# Substitutions in a nanobody directed at YgiN

The target was the quinol monooxygenase YgiN from Hyphomicrobiales. The site comprised a helical stretch, an adjoining strand and nearby loops.

Target sequence: MSYIVVARWVAKKEHQGDIERILQEFVPQCLTEPGCRSFVAHQSVERPQEFLLYEHYGEEKDFTDHQATSHFKELVLQRAVPLLESRERVPYRILA

Starting nanobody (VHH): EVQLVESGGGLVQAGGSLRLSCVASGITKGDSDEAWYRQPPGNERDWVATIEAGDIDIADSVKGRFTVSRDNAKNTLYLQMNSLEPEDTATYYCWDFNPIIWGQGTLVTVSS

Predicted complex (target, then binder):
Amino acid sequence: MSYIVVARWVAKKEHQGDIERILQEFVPQCLTEPGCRSFVAHQSVERPQEFLLYEHYGEEKDFTDHQATSHFKELVLQRAVPLLESRERVPYRILA
Amino acid sequence: EVQLVESGGGLVQAGGSLRLSCVASGITKGDSDEAWYRQPPGNERDWVATIEAGDIDIADSVKGRFTVSRDNAKNTLYLQMNSLEPEDTATYYCWDFNPIIWGQGTLVTVSS
């Protein structure tokens, strides 16, 4: 059963550009994961510090595997998180 | 509102051990993701360890020396630091994913 994750990142004001660059590096690597069917990073037009990540995994275990990758640890945990003021992550299921 | 308070830092000789605690108040969910970061003097914050959905990951630089555990009844995250080296000198921060907040930090100084 597909597993959807919607993440919202809010960058610290002085680090908006850093988060843009991190996401540009991160998304292609996520797309190499066997269980990642889709991964799209969006930036809010009105509030450029805010980013929306739409993540589509084949099943919940594929999301767990995603969190175990070296690119997640390096790009998200090491580099991005210290530059964020907030990060939310909520699972969804597909309705239509 | 949620607050994180770190404690247990101090001065320790190389080879020694310390156990850091992070107590959370105002907790919302039982499936929180939590982490330890550290900031060496004059340097950027480094990821140290994460506990996510019960899975523990430790940074390579401290693997085998540091461990993470959680006491859910006390809503407390622990970092056990063994075989400490001067390079481990830093302010240590706990971090919570949901909500994302940082504690104020606890200073660890490792003397040679």

All structures, and all judgments of whether binding rose, fell or held steady, came from computation rather than measurement. Numbering is sequential along each chain, not by an antibody scheme.

Initially, the nanobody's framework residues Y37, R45, W47 and W102 covered target helix residues K73, L77, Q78, V81 and P82, while CDR3 lay against the target strand at S86, R87 and R89. Each variant was built from and compared with the template, the best design up to that point.

## 1. I100L

I100L in CDR3 was predicted to leave binding about unchanged, and the template stayed. Leucine kept isoleucine's contacts with target S86 and R87 and also reached L84, without evident benefit.

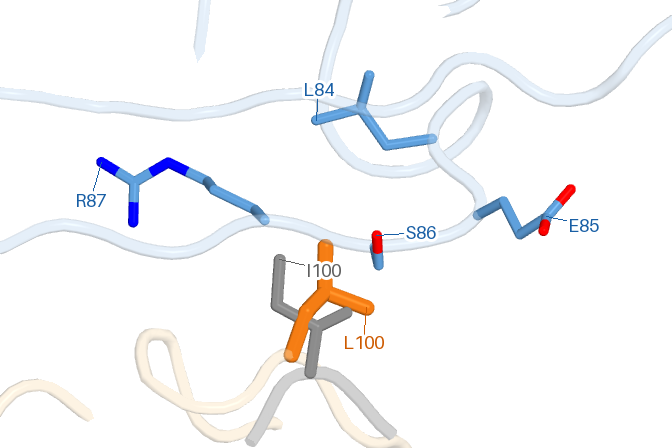
I100L, with the old side chain gray, the new one orange and target L84, E85, S86 and R87 blue. These views use one predicted model apiece and draw its polar contacts as dashes; a bond that most other predictions lack is treated as absent in the text.

## 2. T50I, D55E

The CDR2 pair T50I and D55E scored level with the template and was not kept. I50 rested more fully on target L77 than threonine had, while E55 lost a faint contact with target T64.

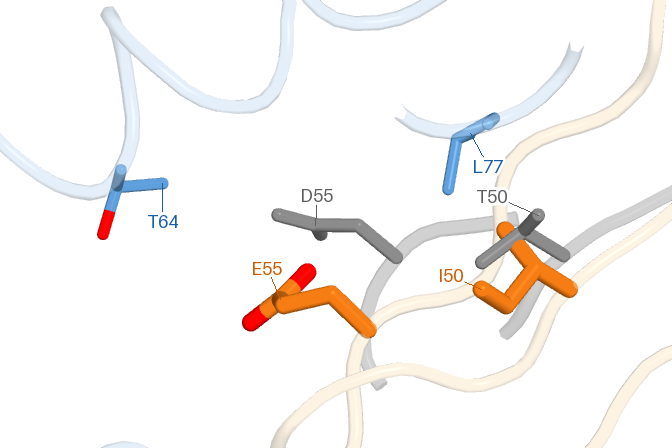
T50I and D55E with target T64 and L77.

## 3. W95N

W95N in CDR3 was predicted to improve binding and entered the template. Tryptophan had lain against target V81, which asparagine only grazed. Binder F97 exchanged its packing on target R87 for V81, suggesting that removing the bulky indole gave it access to the hydrophobic helix face.

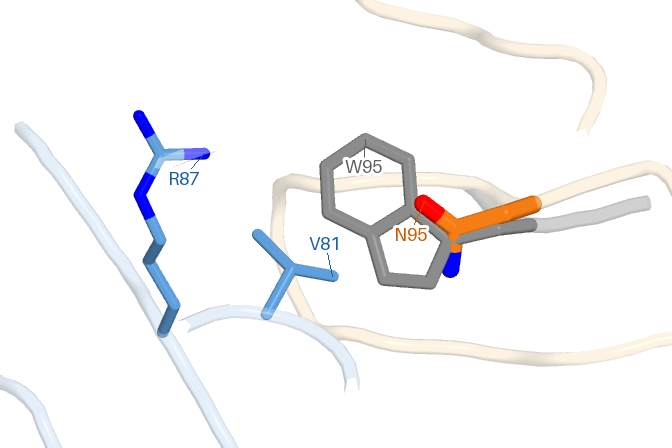
W95N with target V81 and R87.

## 4. I100D

I100D in CDR3 was predicted to weaken binding and was dropped. Isoleucine had touched target L84, S86 and R87, whereas the charged aspartate kept only R87. Binder N95 gained a hydrogen bond to that arginine, but the framework lost its hydrogen bonds to target Q78, possibly the greater cost.

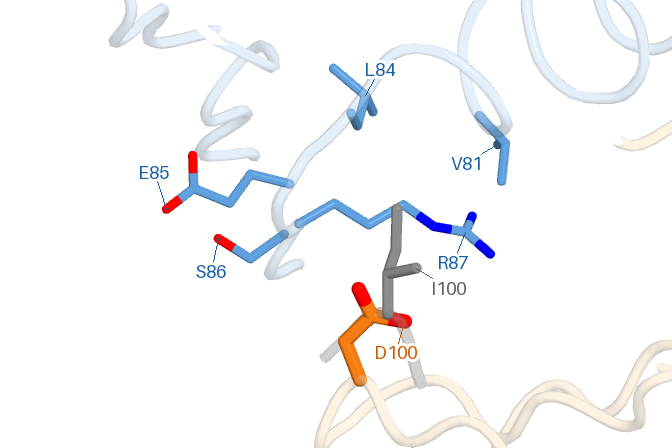
I100D with target V81, L84, S86 and R87.

## 5. D33Q, E52Q, D57Y

D33Q in CDR1, with E52Q and D57Y in CDR2, scored below the template. Salt bridges from binder D33 and E52 to target R89, and from binder D57 to target K73, disappeared. Q52 hydrogen-bonded to target Q67 and Y57 lay against target A68 and K73, apparently too little to replace the charge pairing.

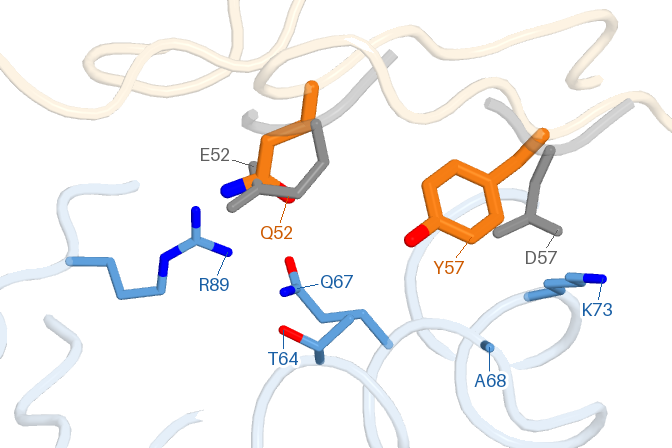
D57Y and E52Q with target Q67, A68, K73 and R89.

## 6. D31G, E52Q, D55T

D31G in CDR1, with E52Q and D55T in CDR2, came out ahead in the prediction and became the template. Position 52 traded its salt bridge with target R89 for packing on Q67, while positions 31 and 55 made little or no contact before or after. Binder T50, F97 and N98 gained contacts with target L77, R87 and R89, respectively. No single substitution could be credited.

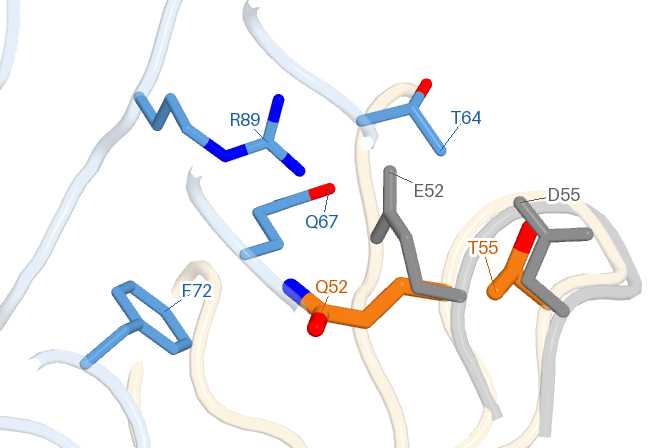
E52Q and D55T with target T64, Q67, F72 and R89.

## 7. D33I, I100S

D33I in CDR1 and I100S in CDR3 were together predicted to strengthen binding, and both were carried forward. In a shifted pose, position 33 gave up its salt bridge to target R89 and settled against Q67, F72 and L77. The smaller S100 retained only target R87.

Binder F97 reached target F72 and binder E44 hydrogen-bonded to target H15, although some framework bonds to target Q78 were lost. Covering the nonpolar patch at target F72 and L77 may have outweighed these losses.

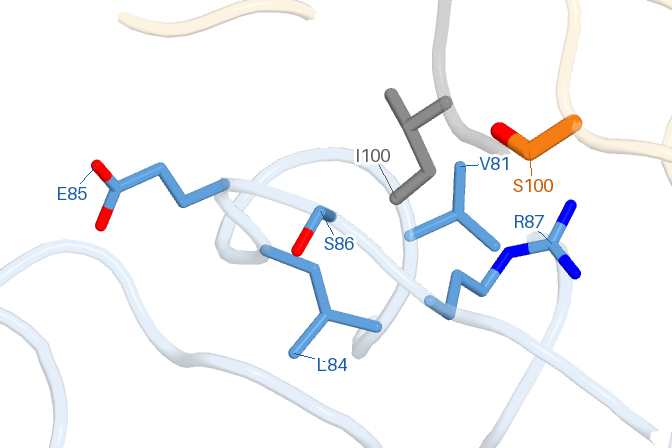
I100S with target V81, L84, S86 and R87.

## 8. G31H, I33E, N98R

G31H and I33E in CDR1, with N98R in CDR3, scored far below the template. The pose moved, and E33 paired with target R87 and R89 instead of covering the nonpolar patch. H31 made no stable contact, and R98 lost asparagine's contact with target R89, perhaps through charge repulsion. The new salt bridges evidently did not compensate.

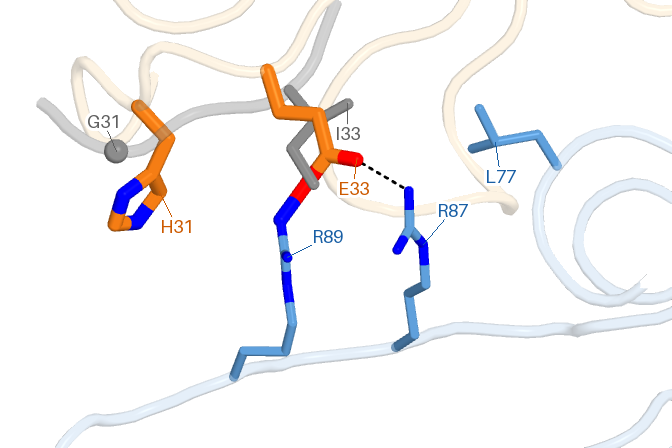
I33E and G31H with target L77, R87 and R89, the old binder superimposed on the new pose.

## 9. N95G

The predicted effect of N95G in CDR3 was strongly negative, and the variant could not be placed reliably on the target. N95 had no stable target contact in the template, so contacts did not explain this. Glycine may have made the loop too flexible.

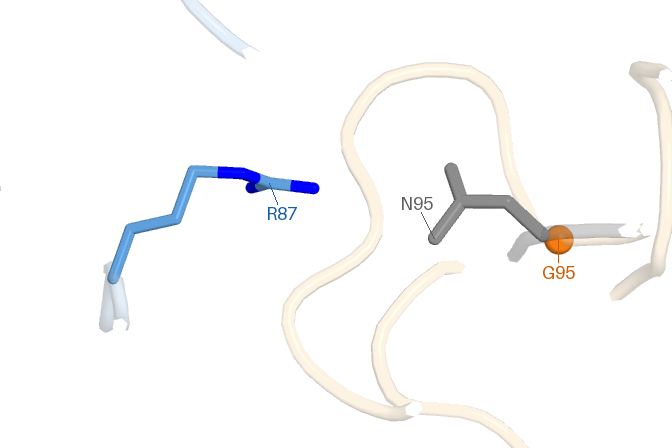
N95G near target R87, the variant superimposed on the template's pose.

## 10. T55I, F97T, S100Y

T55I in CDR2, with F97T and S100Y in CDR3, was predicted to impair binding greatly. F97 had contacted target F72, V76, L77, V81 and R87, with a backbone hydrogen bond to R87. Threonine made only glancing contacts, a plausible source of the loss. Y100 added target S86, and position 55 remained peripheral.

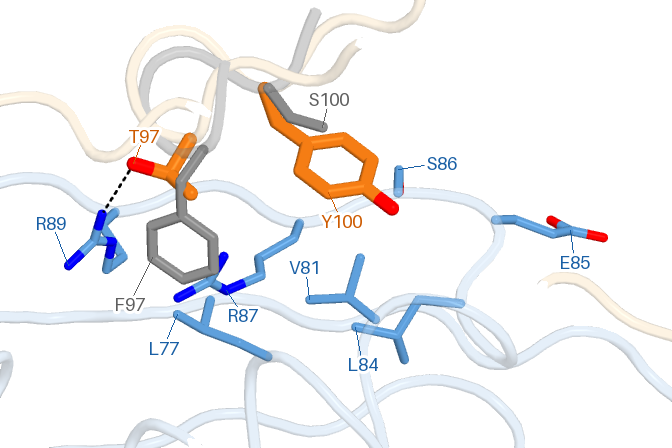
F97T and S100Y with target L77, V81, S86, R87 and R89.

## 11. I33V, T50H, Q52N

I33V in CDR1, with T50H and Q52N in CDR2, came out far behind in the prediction. The shorter V33 lost isoleucine's hold on target Q67, F72 and L77, while H50 leaned on L77 and N52 only skimmed the surface. The pose shifted, and binder E34 gained a salt bridge to target R89 while binder D57 lost its bridge to target K73.

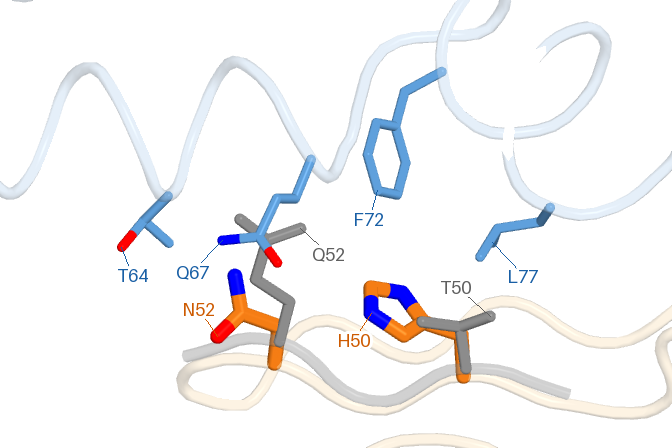
Q52N and T50H with target T64, Q67, F72 and L77, the old binder superimposed on the new pose.

## 12. G31S, D57T

G31S in CDR1 and D57T in CDR2 were predicted to weaken binding sharply, and no reliable pose emerged. G31 had made no stable contact, so removal of the charge pairing between D57 and target K73 was the likelier cause, though it was not isolated.

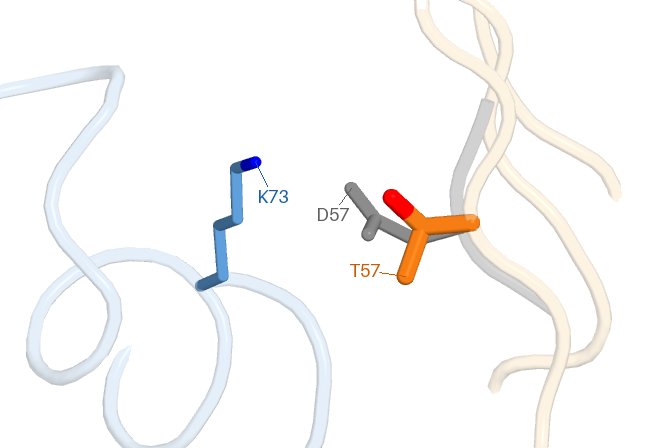
D57T near target K73, the variant superimposed on the template's pose.

## 13. F97L, N98R

The CDR3 pair F97L and N98R scored far below the template. Of the ring's packing partners, leucine kept only target L77, and its backbone hydrogen bond moved from target R87 to R89. R98 merely brushed that like-charged R89, and binder I33 lost target L77. Packing thus shrank with little apparent compensation.

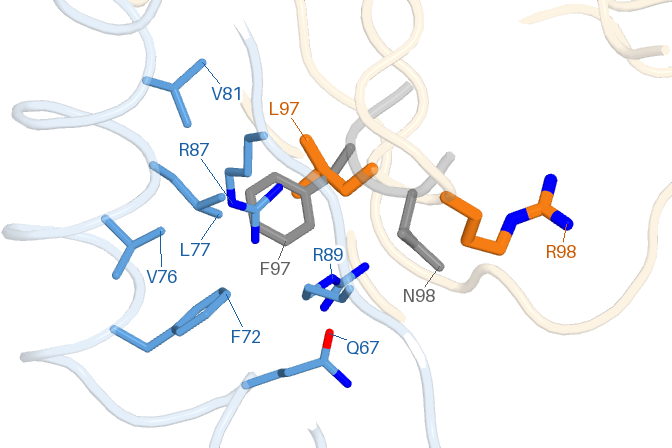
F97L and N98R with target F72, L77, V81, R87 and R89.

## 14. T50G, S100T

For T50G in CDR2 with S100T in CDR3, the predicted effect was strongly negative. T100 gained hydrogen bonds to the backbone of target R87, but G50 lost a light contact with target L77, and binder I33 came away from target Q67, F72 and L77. That lost packing may have dominated.

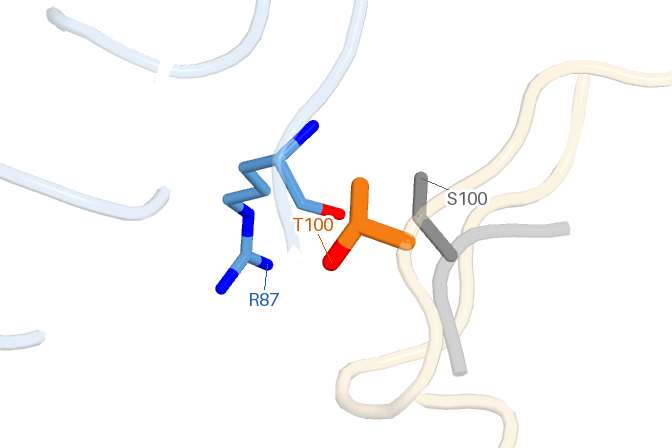
S100T with target R87.

## 15. I33M, F97Y, N98K

I33M in CDR1, with F97Y and N98K in CDR3, was predicted to impair binding severely. With no dependable pose, the cause remained uncertain. Methionine and tyrosine might have fitted poorly around target F72 and L77, and lysine put a positive charge where asparagine had met target R89.

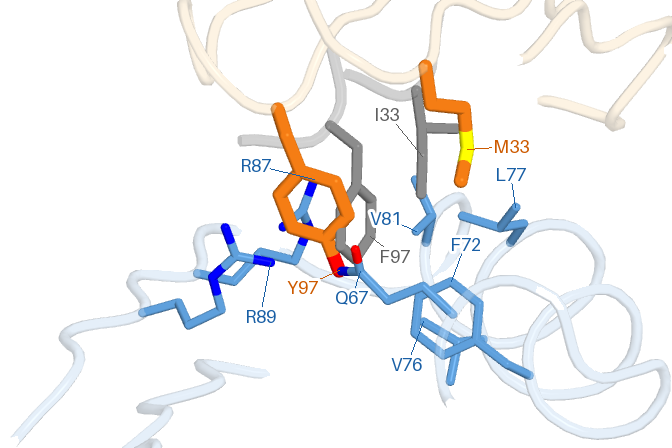
F97Y and I33M near target Q67, F72, L77 and R87, the variant superimposed on the template's pose.

## 16. T50L, D57L

T50L and D57L in CDR2 came out far behind in the prediction. L57 touched target A68 but could not replace the salt bridge to K73, and L50, like threonine, only grazed target L77. The pose shifted, and binder I33 lost its packing on the target helices.

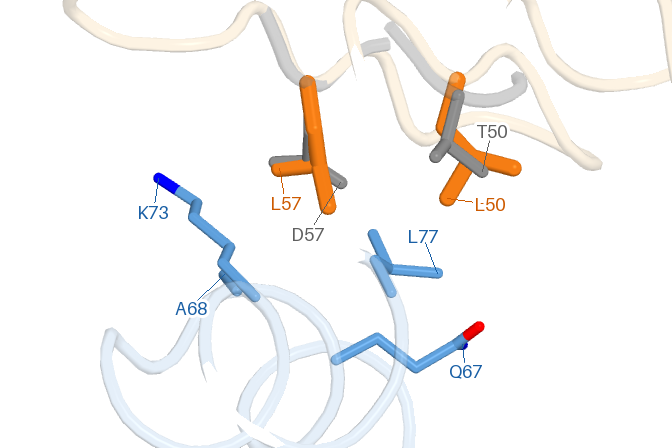
D57L and T50L with target A68, K73 and L77, the old binder superimposed on the new pose.

## 17. S100P

S100P in CDR3 was predicted to weaken binding greatly. Proline lost serine's contact with target R87, and in the altered pose binder I33 left target Q67 and binder F97 left target F72 and V76. Proline's constrained backbone, which lacks an amide hydrogen, probably suited this position beside a strand poorly.

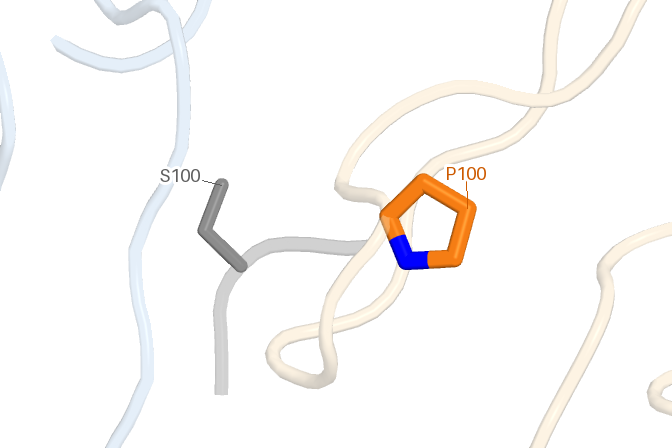
S100P, the old binder superimposed on the new pose, with no target residue near enough to draw.

## 18. Q52H, N98S

Q52H in CDR2 with N98S in CDR3 scored far below the template. Histidine sat more firmly on target Q67 and A68 than glutamine had, while the shorter S98 lost target R89. These modest changes did not clearly account for so large a drop.

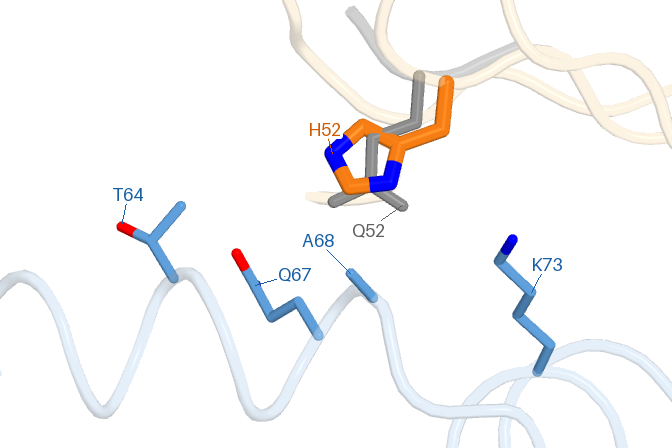
Q52H with target T64, Q67, A68 and K73.

## 19. F97D

F97D in CDR3 was predicted to improve binding and was adopted. Aspartate surrendered the ring's hydrophobic contacts but kept the backbone hydrogen bond to target R87, adding a salt bridge to target R89 and a hydrogen bond to target Q67. Binder N98 and S100 gained hydrogen bonds to the target backbone at R89 and R87, respectively. This polar network apparently more than repaid the lost packing, even with binder R45 now near the like-charged target K12.

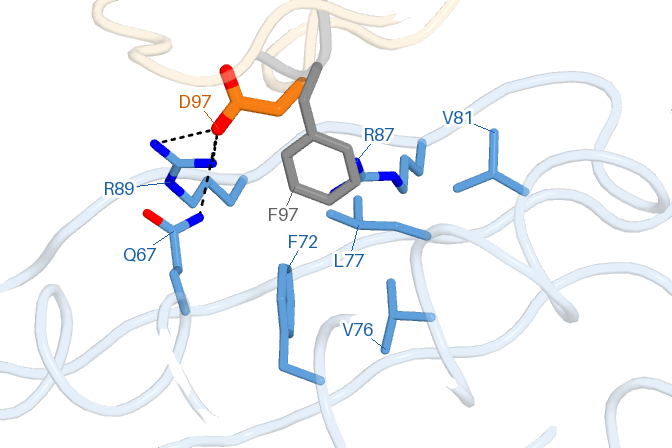
F97D with target Q67, F72, L77, R87 and R89.

## The best design

Variant 19 was the best overall and scored far above the starting nanobody, with a confidently predicted interface. It carried D31G, D33I, E52Q, D55T, W95N, F97D and I100S.

Final sequence: EVQLVESGGGLVQAGGSLRLSCVASGITKGGSIEAWYRQPPGNERDWVATIQAGTIDIADSVKGRFTVSRDNAKNTLYLQMNSLEPEDTATYYCNDDNPSIWGQGTLVTVSS

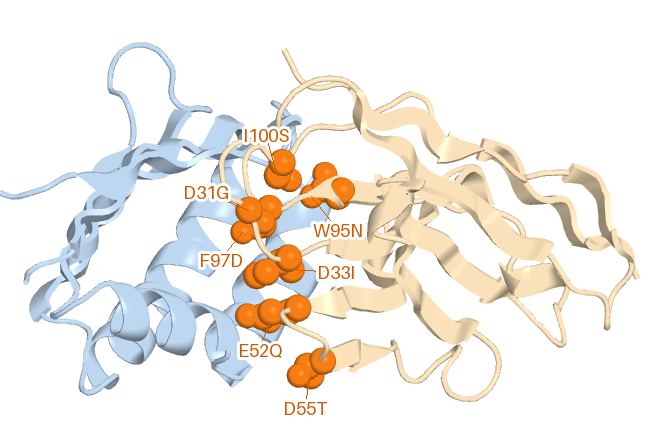
The final complex, with the target pale blue, the binder pale orange and side chains that differ from the start as orange spheres.

## What the predictions favored

On the target's helices, the predictions favored a hydrophobic isoleucine at binder position 33, against target F72 and L77, and an aspartate at 57, paired with target K73. Binder Q52 hydrogen-bonded to the backbone of target Q67. Framework aromatics Y37, W47 and W102 covered target Q78, V81 and P82, and binder E44 engaged target K12 and H15.

Along the target's strand, they favored compact polar CDR3 residues: aspartate at 97 and asparagine at 98 facing target R89, and serine at 100 beside target R87. At binder position 95, asparagine was preferred to tryptophan or glycine.

Single substitutions argued against glycine at 95 and proline or aspartate at 100. Variants that replaced I33, D57 or N98, or put threonine, leucine or tyrosine at 97, also fell behind, though always with other substitutions present. New salt bridges or hydrogen bonds did not rescue predicted binding when position 33 lost its hydrophobic packing.